A tyrosine on one of the target's helices marks one end of this binding site. From there the site runs past an exposed β-strand edge and a patch of hydrophobic side chains to another helix. The target is a POTRA domain-containing protein from Planctomycetota, possibly just one domain of it, and its partner is a 67-residue minibinder.

Target sequence: MYENNLTQKISDAYGGIVLIKKVDSIKRIFPNKLNIKLVLRKPTAVVKSGRNAYLVDDDGILLPKEYYILPNEEYDSPYIQNNRPARLPLYGSEWNDKGVKAGIELIKFLRTNNVHNIFKILAVDVSNVCKKRTTGKSDIILWTENNTQIRWGCSPLCNEPNELSDEEKLQNLLSIAKSEGTNLKRMDYVDVRWKKPLGKRWAKADGINEIKEDR

Starting binder: MKTFSRKFKYEALPGGEVEIEVEVEVDRLEVDVQLVMDKEDFEGMGKENARRLLEEIAERVMKEVNQ

The two are predicted to dock like this:
């Protein structure tokens, strides 16, 4: 009798704590011990909007910052820029914003492939994801430390029929890097969305970059 | 009111994680609550904040057990 009710009560007690992702296991150890293993939510990204910064996990759950090292400072991770996010949820609740969700998924892809380190990506700008835009505009823009735009297009969450997959977009980016270098510092933007990648150099990259170009 | 005992322990694990443990006793039932987190997360949170978090968890367990 007590065993079933106690296990359920313990599980219910942990379900309301904002920082708990799940109860990993509950084990009875005879004669009178319970062993409970919990998994905490792990921050995945910082979402910046104006002067505000918010912390989310892999599931897009809003986390209180005071318990964590911020990922973009400790984990060498890009931040998500979102200037037009949906209404902020309560802590422990999912942020129902397609831009935030797309940014989380893209950050996972970038980290898995080490793209953020190779290309020195600082930010994933999702401000325009699933918003009404002029045709041809990129929903997602990656910003490098040299202020180069990488026009990434839609995430898998907001499909465009003729856009490449994330893996194919990565191959486009690598192809451009063969001729321009991975820092892309001469480029104003590169566009990796389509079968034929495009790019534009800064207007001053061909003549004068600063007084040191000819040295 | 029932007597309980809280202990706070932590232990480094292989692979750069830390196991954090709180033990709570209520009416002869020993409840052992364990959390695993990356070492960097634990160091950033700090020992005092981690203790406070786990004490809050232990208090929630005690409340539910005593209902």
């Amino acid at each position: 009798m007590y065993e079933n009710n106690l296990t359920q009560k313990i599980s219910d007690a942990y379900g309301g704590i904002v920082l708990i992702k799940k109860v990993d296991s509950i084990k009875r150890i005879f004669p009178n011990k319970l062993n409970i293993k919990l998994v905490l939510r792990k921050p995945t990204a910082v979402v910046k909007s104006g002067r505000n910064a918010y912390l989310v996990d892999d599931d897009g759950i809003l986390l209180p910052k005071e318990y964590y090292i911020l990922p973009n400072e400790e984990y060498d991770s890009p931040y998500i820029q979102n200037n037009r996010p949906a209404r902020l949820p309560l802590y422990g609740s999912e942020w129902n914003d397609k831009g935030v969700k797309a940014g989380i998924e893209l950050i996972k892809f970038l980290r898995t492939n080490n793209v953020h380190n190779i290309f020195k990506i600082l930010a994933v700008d999702v401000s325009n994801v699933c918003k009404k835009r002029t045709t041809g505009k990129s929903d997602i823009i990656l910003w490098t430390e040299n202020n180069t735009q990488i026009r990434w297009g839609c995430s898998p969450l907001c499909n465009e029929p003729n856009e490449l997959s994330d893996e194919e977009k990565l191959q486009n980016l690598l192809s451009i890097a063969k001729s321009e270098g991975t820092n892309l510092k001469r480029m104003d933007y590169v566009d990796v969305r389509w079968k034929k990648p495009l790019g534009k150099r800064w207007a001053k990259a061909d003549g004068i970059n600063e007084i040191k170009e000819d040295r | 009111m029932k007597t309980f005992s809280r202990k706070f322990k932590y232990e480094a694990l292989p692979g750069g994680e830390v196991e954090i443990e709180v033990e709570v006793e209520v009416d002869r039932l020993e409840v052992d609550v364990q959390l695993v987190m990356d070492k960097e997360d634990f160091e950033g949170m700090g020992k005092e904040n981690a203790r406070r978090l786990l004490e809050e968890i232990a208090e929630r367990v005690m409340k539910e057990v005593n209902q």

The binder lays its third strand along that edge, with its E30, D32 and Q34 making backbone hydrogen bonds to the target. Its first helix reaches the tyrosine, target Y67, and its second covers the hydrophobic patch around target A13, Y14 and I17. All structures and outcomes here come from comparing computed interfaces, and none is measured. Mutations are always in the binder, and each design is built on the best so far, which we call the working design.

If the M45D/V65W variant were made, would it lose grip on the target? Yes, its predicted grip loosens. Binder M45 rests against target Y67, while binder V65 only grazes target L6 and K9. With both replaced, the binder cannot be placed reliably. A charge beside the ring or an oversized tryptophan could be responsible.

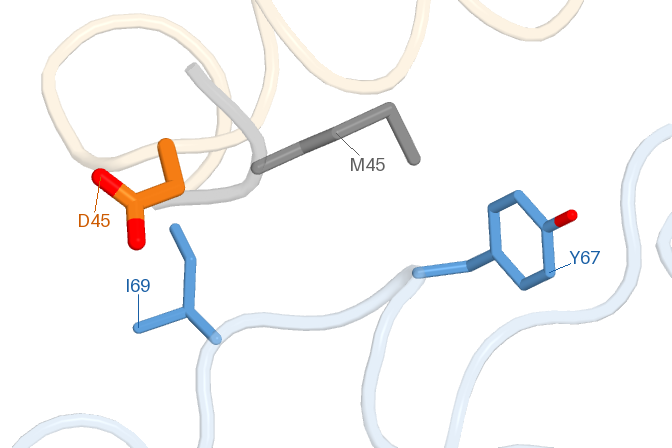
M45D near target Y67 and I69, with the old side chain in gray, the new one in orange and target residues in blue. Only one of the repeated predictions is pictured each time, with dashes for its possible hydrogen bonds; some don't hold up in repeat predictions, and the text doesn't count them.

Would swapping the working design for the R60K variant improve our hit? No, it is predicted to be a lateral change. Lysine still lies against target A13 and I17 but lacks arginine's hydrogen bond to the A13 backbone, and binder D32 loses its salt bridge to target K33. Those polar links seem to contribute little.

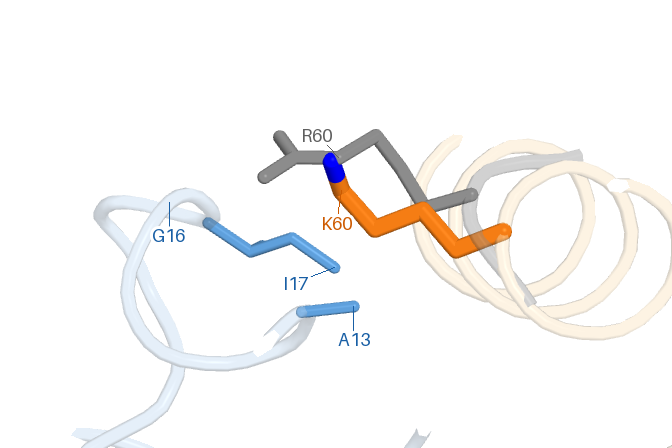
R60K beside target A13, G16 and I17.

Will the target be bound less tightly after Q34R/M45L? Yes, less tightly, according to the prediction. Binder Q34 sits against target K37, and binder M45 against target Y67, but the variant has no trustworthy placement. Arginine might repel the lysine, or leucine might fit the ring poorly. This design cannot separate the two.

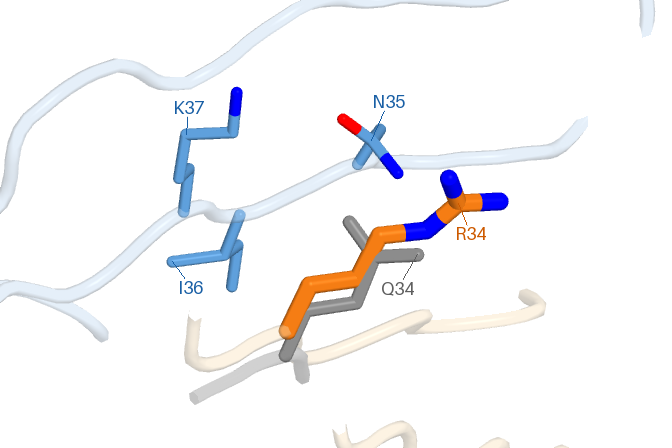
Q34R beside target N35, I36 and K37.

Is Q34M tolerated without loss of affinity? Yes, predicted affinity is about unchanged. Methionine gives up the hydrogen bond to target N35 but keeps the contact with K37 and the backbone pairing with I36 and L38. Binder V61 also picks up target I10. The pairing probably matters more here than glutamine's amide.

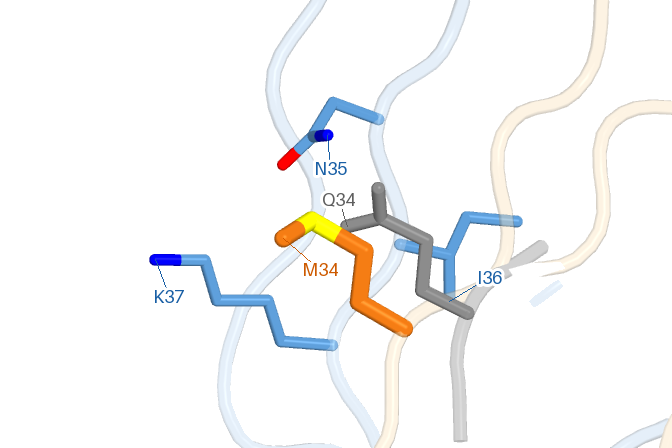
Q34M with target N35, I36 and K37.

Could we check whether L29P gives the target a stronger partner? It gives a far weaker one in the prediction. Binder L29 touches target N32 at the start of the paired strand, and with proline there, no dependable arrangement emerges. Proline lacks a backbone NH and restricts the chain's shape, so it plausibly distorts the strand.

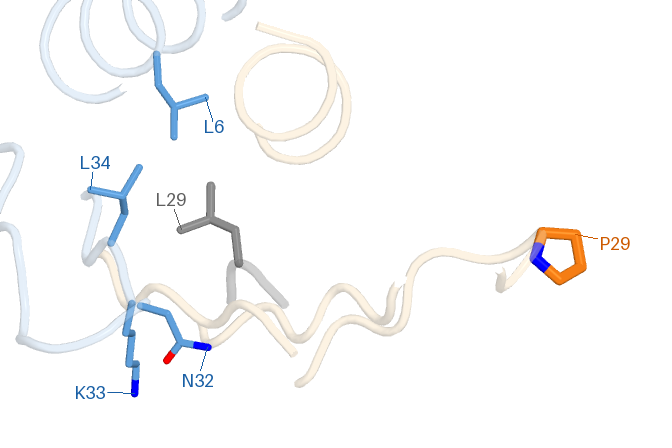
L29P laid onto the earlier design's pose, with target L6, N32, K33 and L34.

Should the E40D variant be considered a downgrade? No, it is computed to be essentially a lateral move. Binder E40 has no consistent partner, whereas the shorter aspartate touches target Y75. Meanwhile binder Q34 loses its hydrogen bond to target N35. The changes may cancel, or both may be minor.

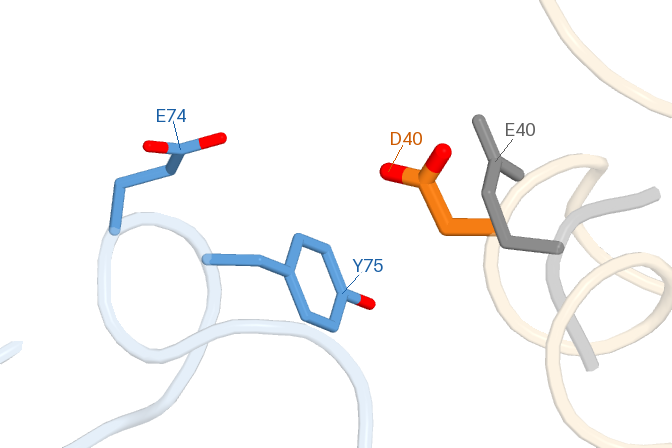
E40D near target E74 and Y75.

Would the L29Y variant lose its hold on the target? No, its modelled hold stays about the same. Tyrosine leans on target N32 as leucine does. Elsewhere, binder V61 meets target I10 and binder D32 loses its salt bridge to target K33. There appears to be room for a ring, but no reward for it.

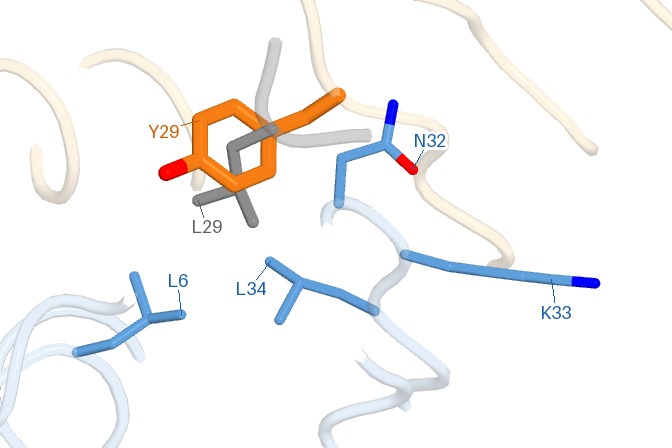
L29Y with target L6, N32, K33 and L34.

Would moving to L29H improve on the working design? No, the prediction is another sideways step. Histidine keeps target N32 and adds target M1, while binder L35 and V61 gain target V39 and I10, respectively. Extra contacts need not mean a better interface, and the starting binder remains the working design.

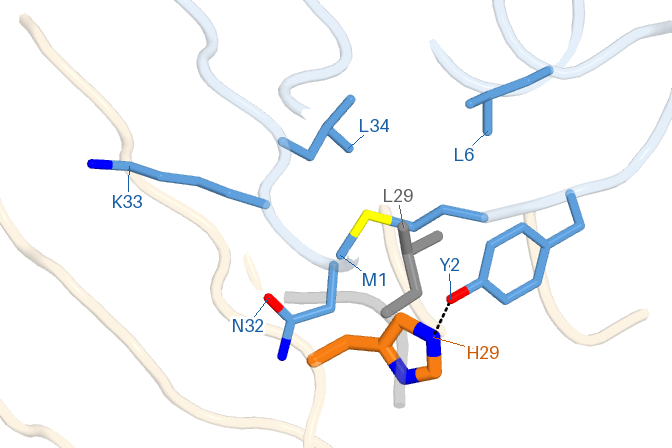
L29H with target M1, Y2, L6, N32, K33 and L34.

Will the target be held less tightly after E43N? No, it is predicted to be held far more tightly. Binder E43 makes no lasting contact, and asparagine only brushes target I69 and E74. However, binder E40 gains a hydrogen bond to the backbone of target D76, and binder V61 meets target I10. Removing a negative charge near the target's acidic E74 and D76 may let the first helix settle against that loop. E43N is carried forward.

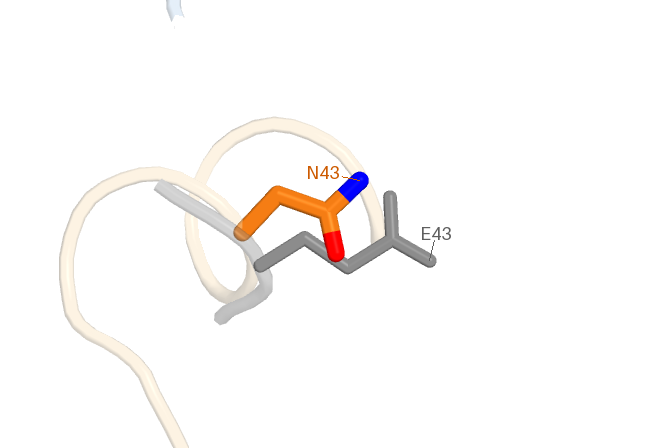
E43N, with the old binder laid onto the new pose and no target residue close enough to draw.

Is E30M tolerated without a cost in affinity? No, predicted affinity drops. Either residue pairs with the backbone of target N32 and L34 and touches K33, and binder R28 even gains a backbone hydrogen bond to target N32. The contacts do not explain the loss, though an acid may suit the neighboring lysine better.

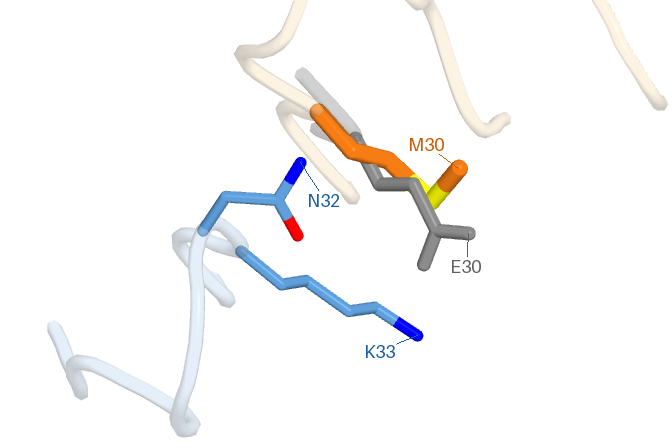
E30M beside target N32 and K33.

Does R28N/G44I give the target a stronger partner than the working design? Yes, a stronger one is predicted. Binder G44 offers only a backbone hydrogen bond to target I69. Isoleucine keeps it and nestles among target P43, Y68, L70, N72 and Y75. Binder position 28 goes from skimming target N32 to hydrogen bonding with it through the backbone. Filling that largely nonpolar hollow is an appealing explanation, but neither mutation is tested alone. Both join the working design.

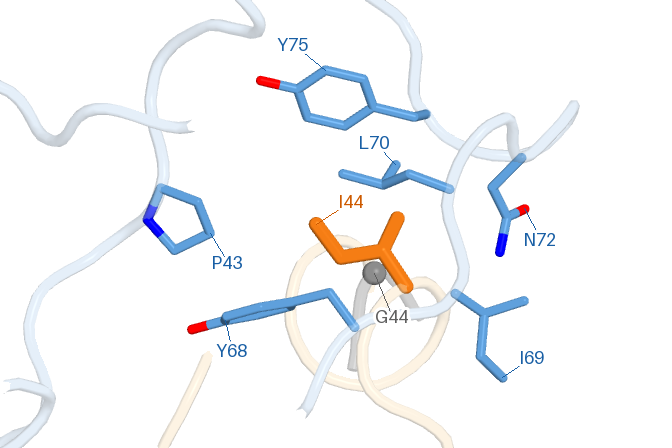
G44I among target P43, Y68, I69, L70, N72 and Y75.

Should we count M45W as a downgrade? Yes, a large one in the prediction. Binder M45 now lies against target Y67 and Y68, and with tryptophan the complex cannot be modelled with confidence. A rigid double ring is probably too bulky for a space that a flexible methionine fits.

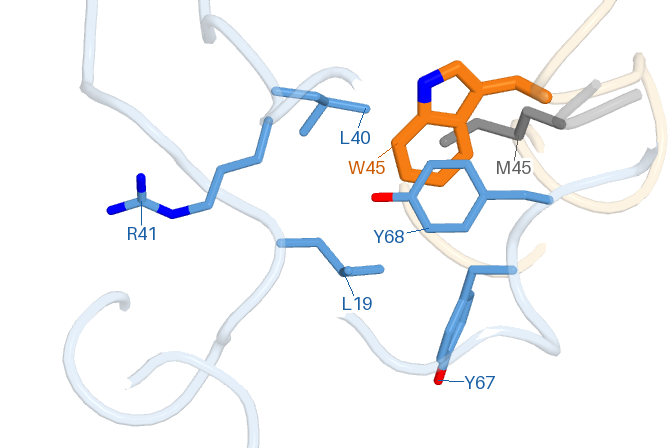
M45W with target L19, L40, R41, Y67 and Y68.

If we made R60I, would the binder lose grip? No, its computed grip tightens. Isoleucine keeps target A13 and I17 and adds Y14. Along the strand, binder L29 gains target Y2 and binder V31 gains target L34 and I36, although binder E30 and D32 give up some links to target K33 and N35. Since lysine made little difference here, this patch seems to prefer a compact hydrophobic side chain to a long charged one. R60I is kept.

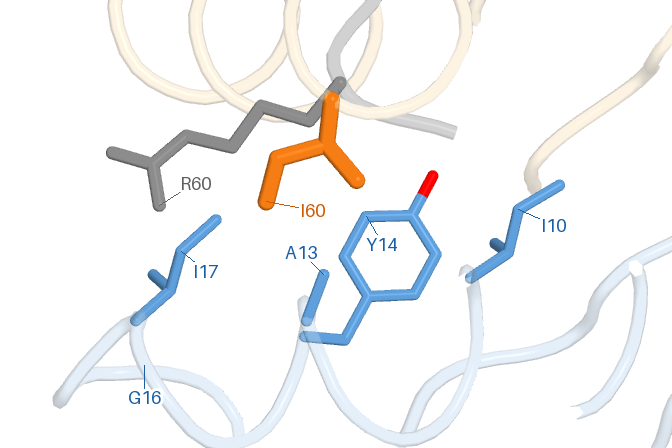
R60I with target I10, A13, Y14, G16 and I17.

Would trading the working design for L29F/D41Y be an improvement? No, it is a predicted setback. Binder D41 forms a salt bridge with target K42 and touches P43, whereas tyrosine finds no regular partner. The binder docks differently, with its residue 29 leaving target Y2 and N32 for the stretch from L40 to P43. Losing the salt bridge may contribute, but either mutation could drive the shift.

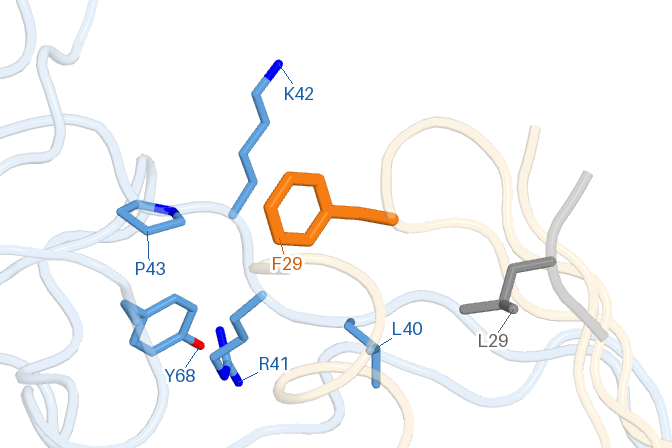
L29F, with the old binder laid onto the new pose, beside target L40, R41, K42, P43 and Y68.

Will binding be less tight after N43E? Yes, it is expected to be less tight. By now binder N43 hydrogen bonds to target E74, and restoring glutamate removes that contact. Binder E40 also loses target Y75, the D76 backbone and a salt bridge to R111. This reversal supports the idea that the acidic loop repels a negative charge at binder position 43.

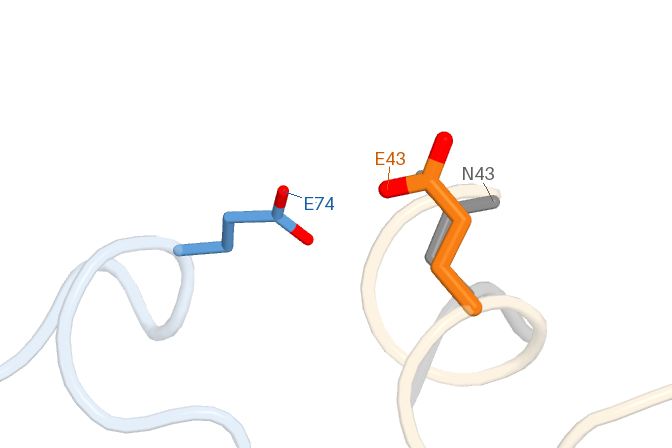
N43E near target E74.

Can the binder take Q34D without losing affinity? No, modelled affinity falls. Binder Q34 pairs with the backbone of target I36 and L38. Aspartate instead forms a salt bridge with target K33 and a hydrogen bond with N35, in a different binding arrangement. Methionine preserved the pairing earlier, so the trouble may be aspartate's charge or its poor fit to β-strands.

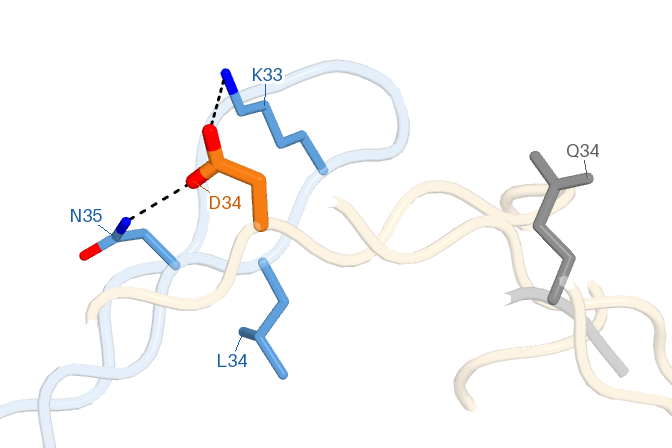
Q34D, with the old binder laid onto the new pose, beside target K33, L34 and N35.

Could N49R/E64A give the target a stronger partner? No, the predicted partner is far weaker. Binder N49 touches target Y67 and hydrogen bonds to its backbone, while binder E64 lies along target K9, I10 and A13. The variant sits differently, and neither new residue keeps a stable contact. Either original side chain, or both, may help position the second helix.

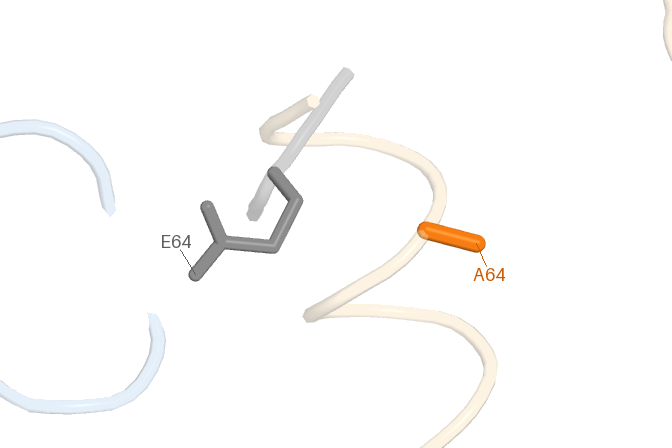
E64A, with the old binder laid onto the new pose and no target residue near enough to draw.

Is E30Y/N49E a downgrade from the working design? Yes, a large predicted downgrade. Tyrosine preserves the backbone pairing with target N32 and L34. Glutamate still touches target Y67 but loses asparagine's hydrogen bond to its backbone, and binder I44 slips off target P43. Glutamate's charged side chain cannot donate a hydrogen bond, which may matter. Yet replacing binder E30 alone also hurt earlier, so the blame may be shared.

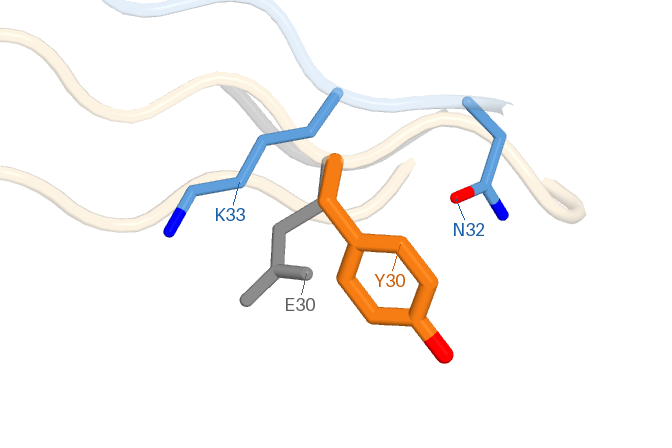
E30Y beside target N32 and K33.

The best design overall carries R28N/E43N/G44I/R60I. It is predicted to bind far better than the start, and its interface is modelled with confidence.

Final binder: MKTFSRKFKYEALPGGEVEIEVEVEVDNLEVDVQLVMDKEDFNIMGKENARRLLEEIAEIVMKEVNQ

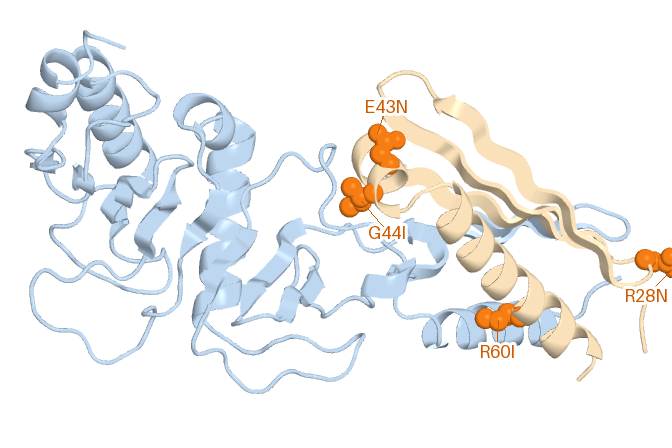
The whole final complex, with the target in pale blue, the binder in pale orange and the side chains that differ from the start as orange spheres.

What does this target want from a binder? The predictions favor an intact strand pairing, with the backbone of binder positions 30, 32 and 34 bonded to target N32, L34, I36 and L38, and hydrophobic binder V31, V33 and L35 alongside. Binder position 30 does better with glutamate than methionine. Position 34 accepts glutamine or methionine, and position 29 accepts leucine, tyrosine or histidine.

On the binder's helices, they favor a neutral asparagine at 43 beside the target's acidic loop, a flexible methionine at 45, and a hydrophobic isoleucine at 60 against target A13, Y14 and I17. Isoleucine at binder 44 fills the hollow by target Y68 and L70, though its benefit is seen only together with binder N28. Binder D41, N49 and E64 look worth keeping, on the evidence of paired mutations alone. The binder residues the predictions most clearly disfavor are proline at 29, aspartate at 34, glutamate at 43 and tryptophan at 45.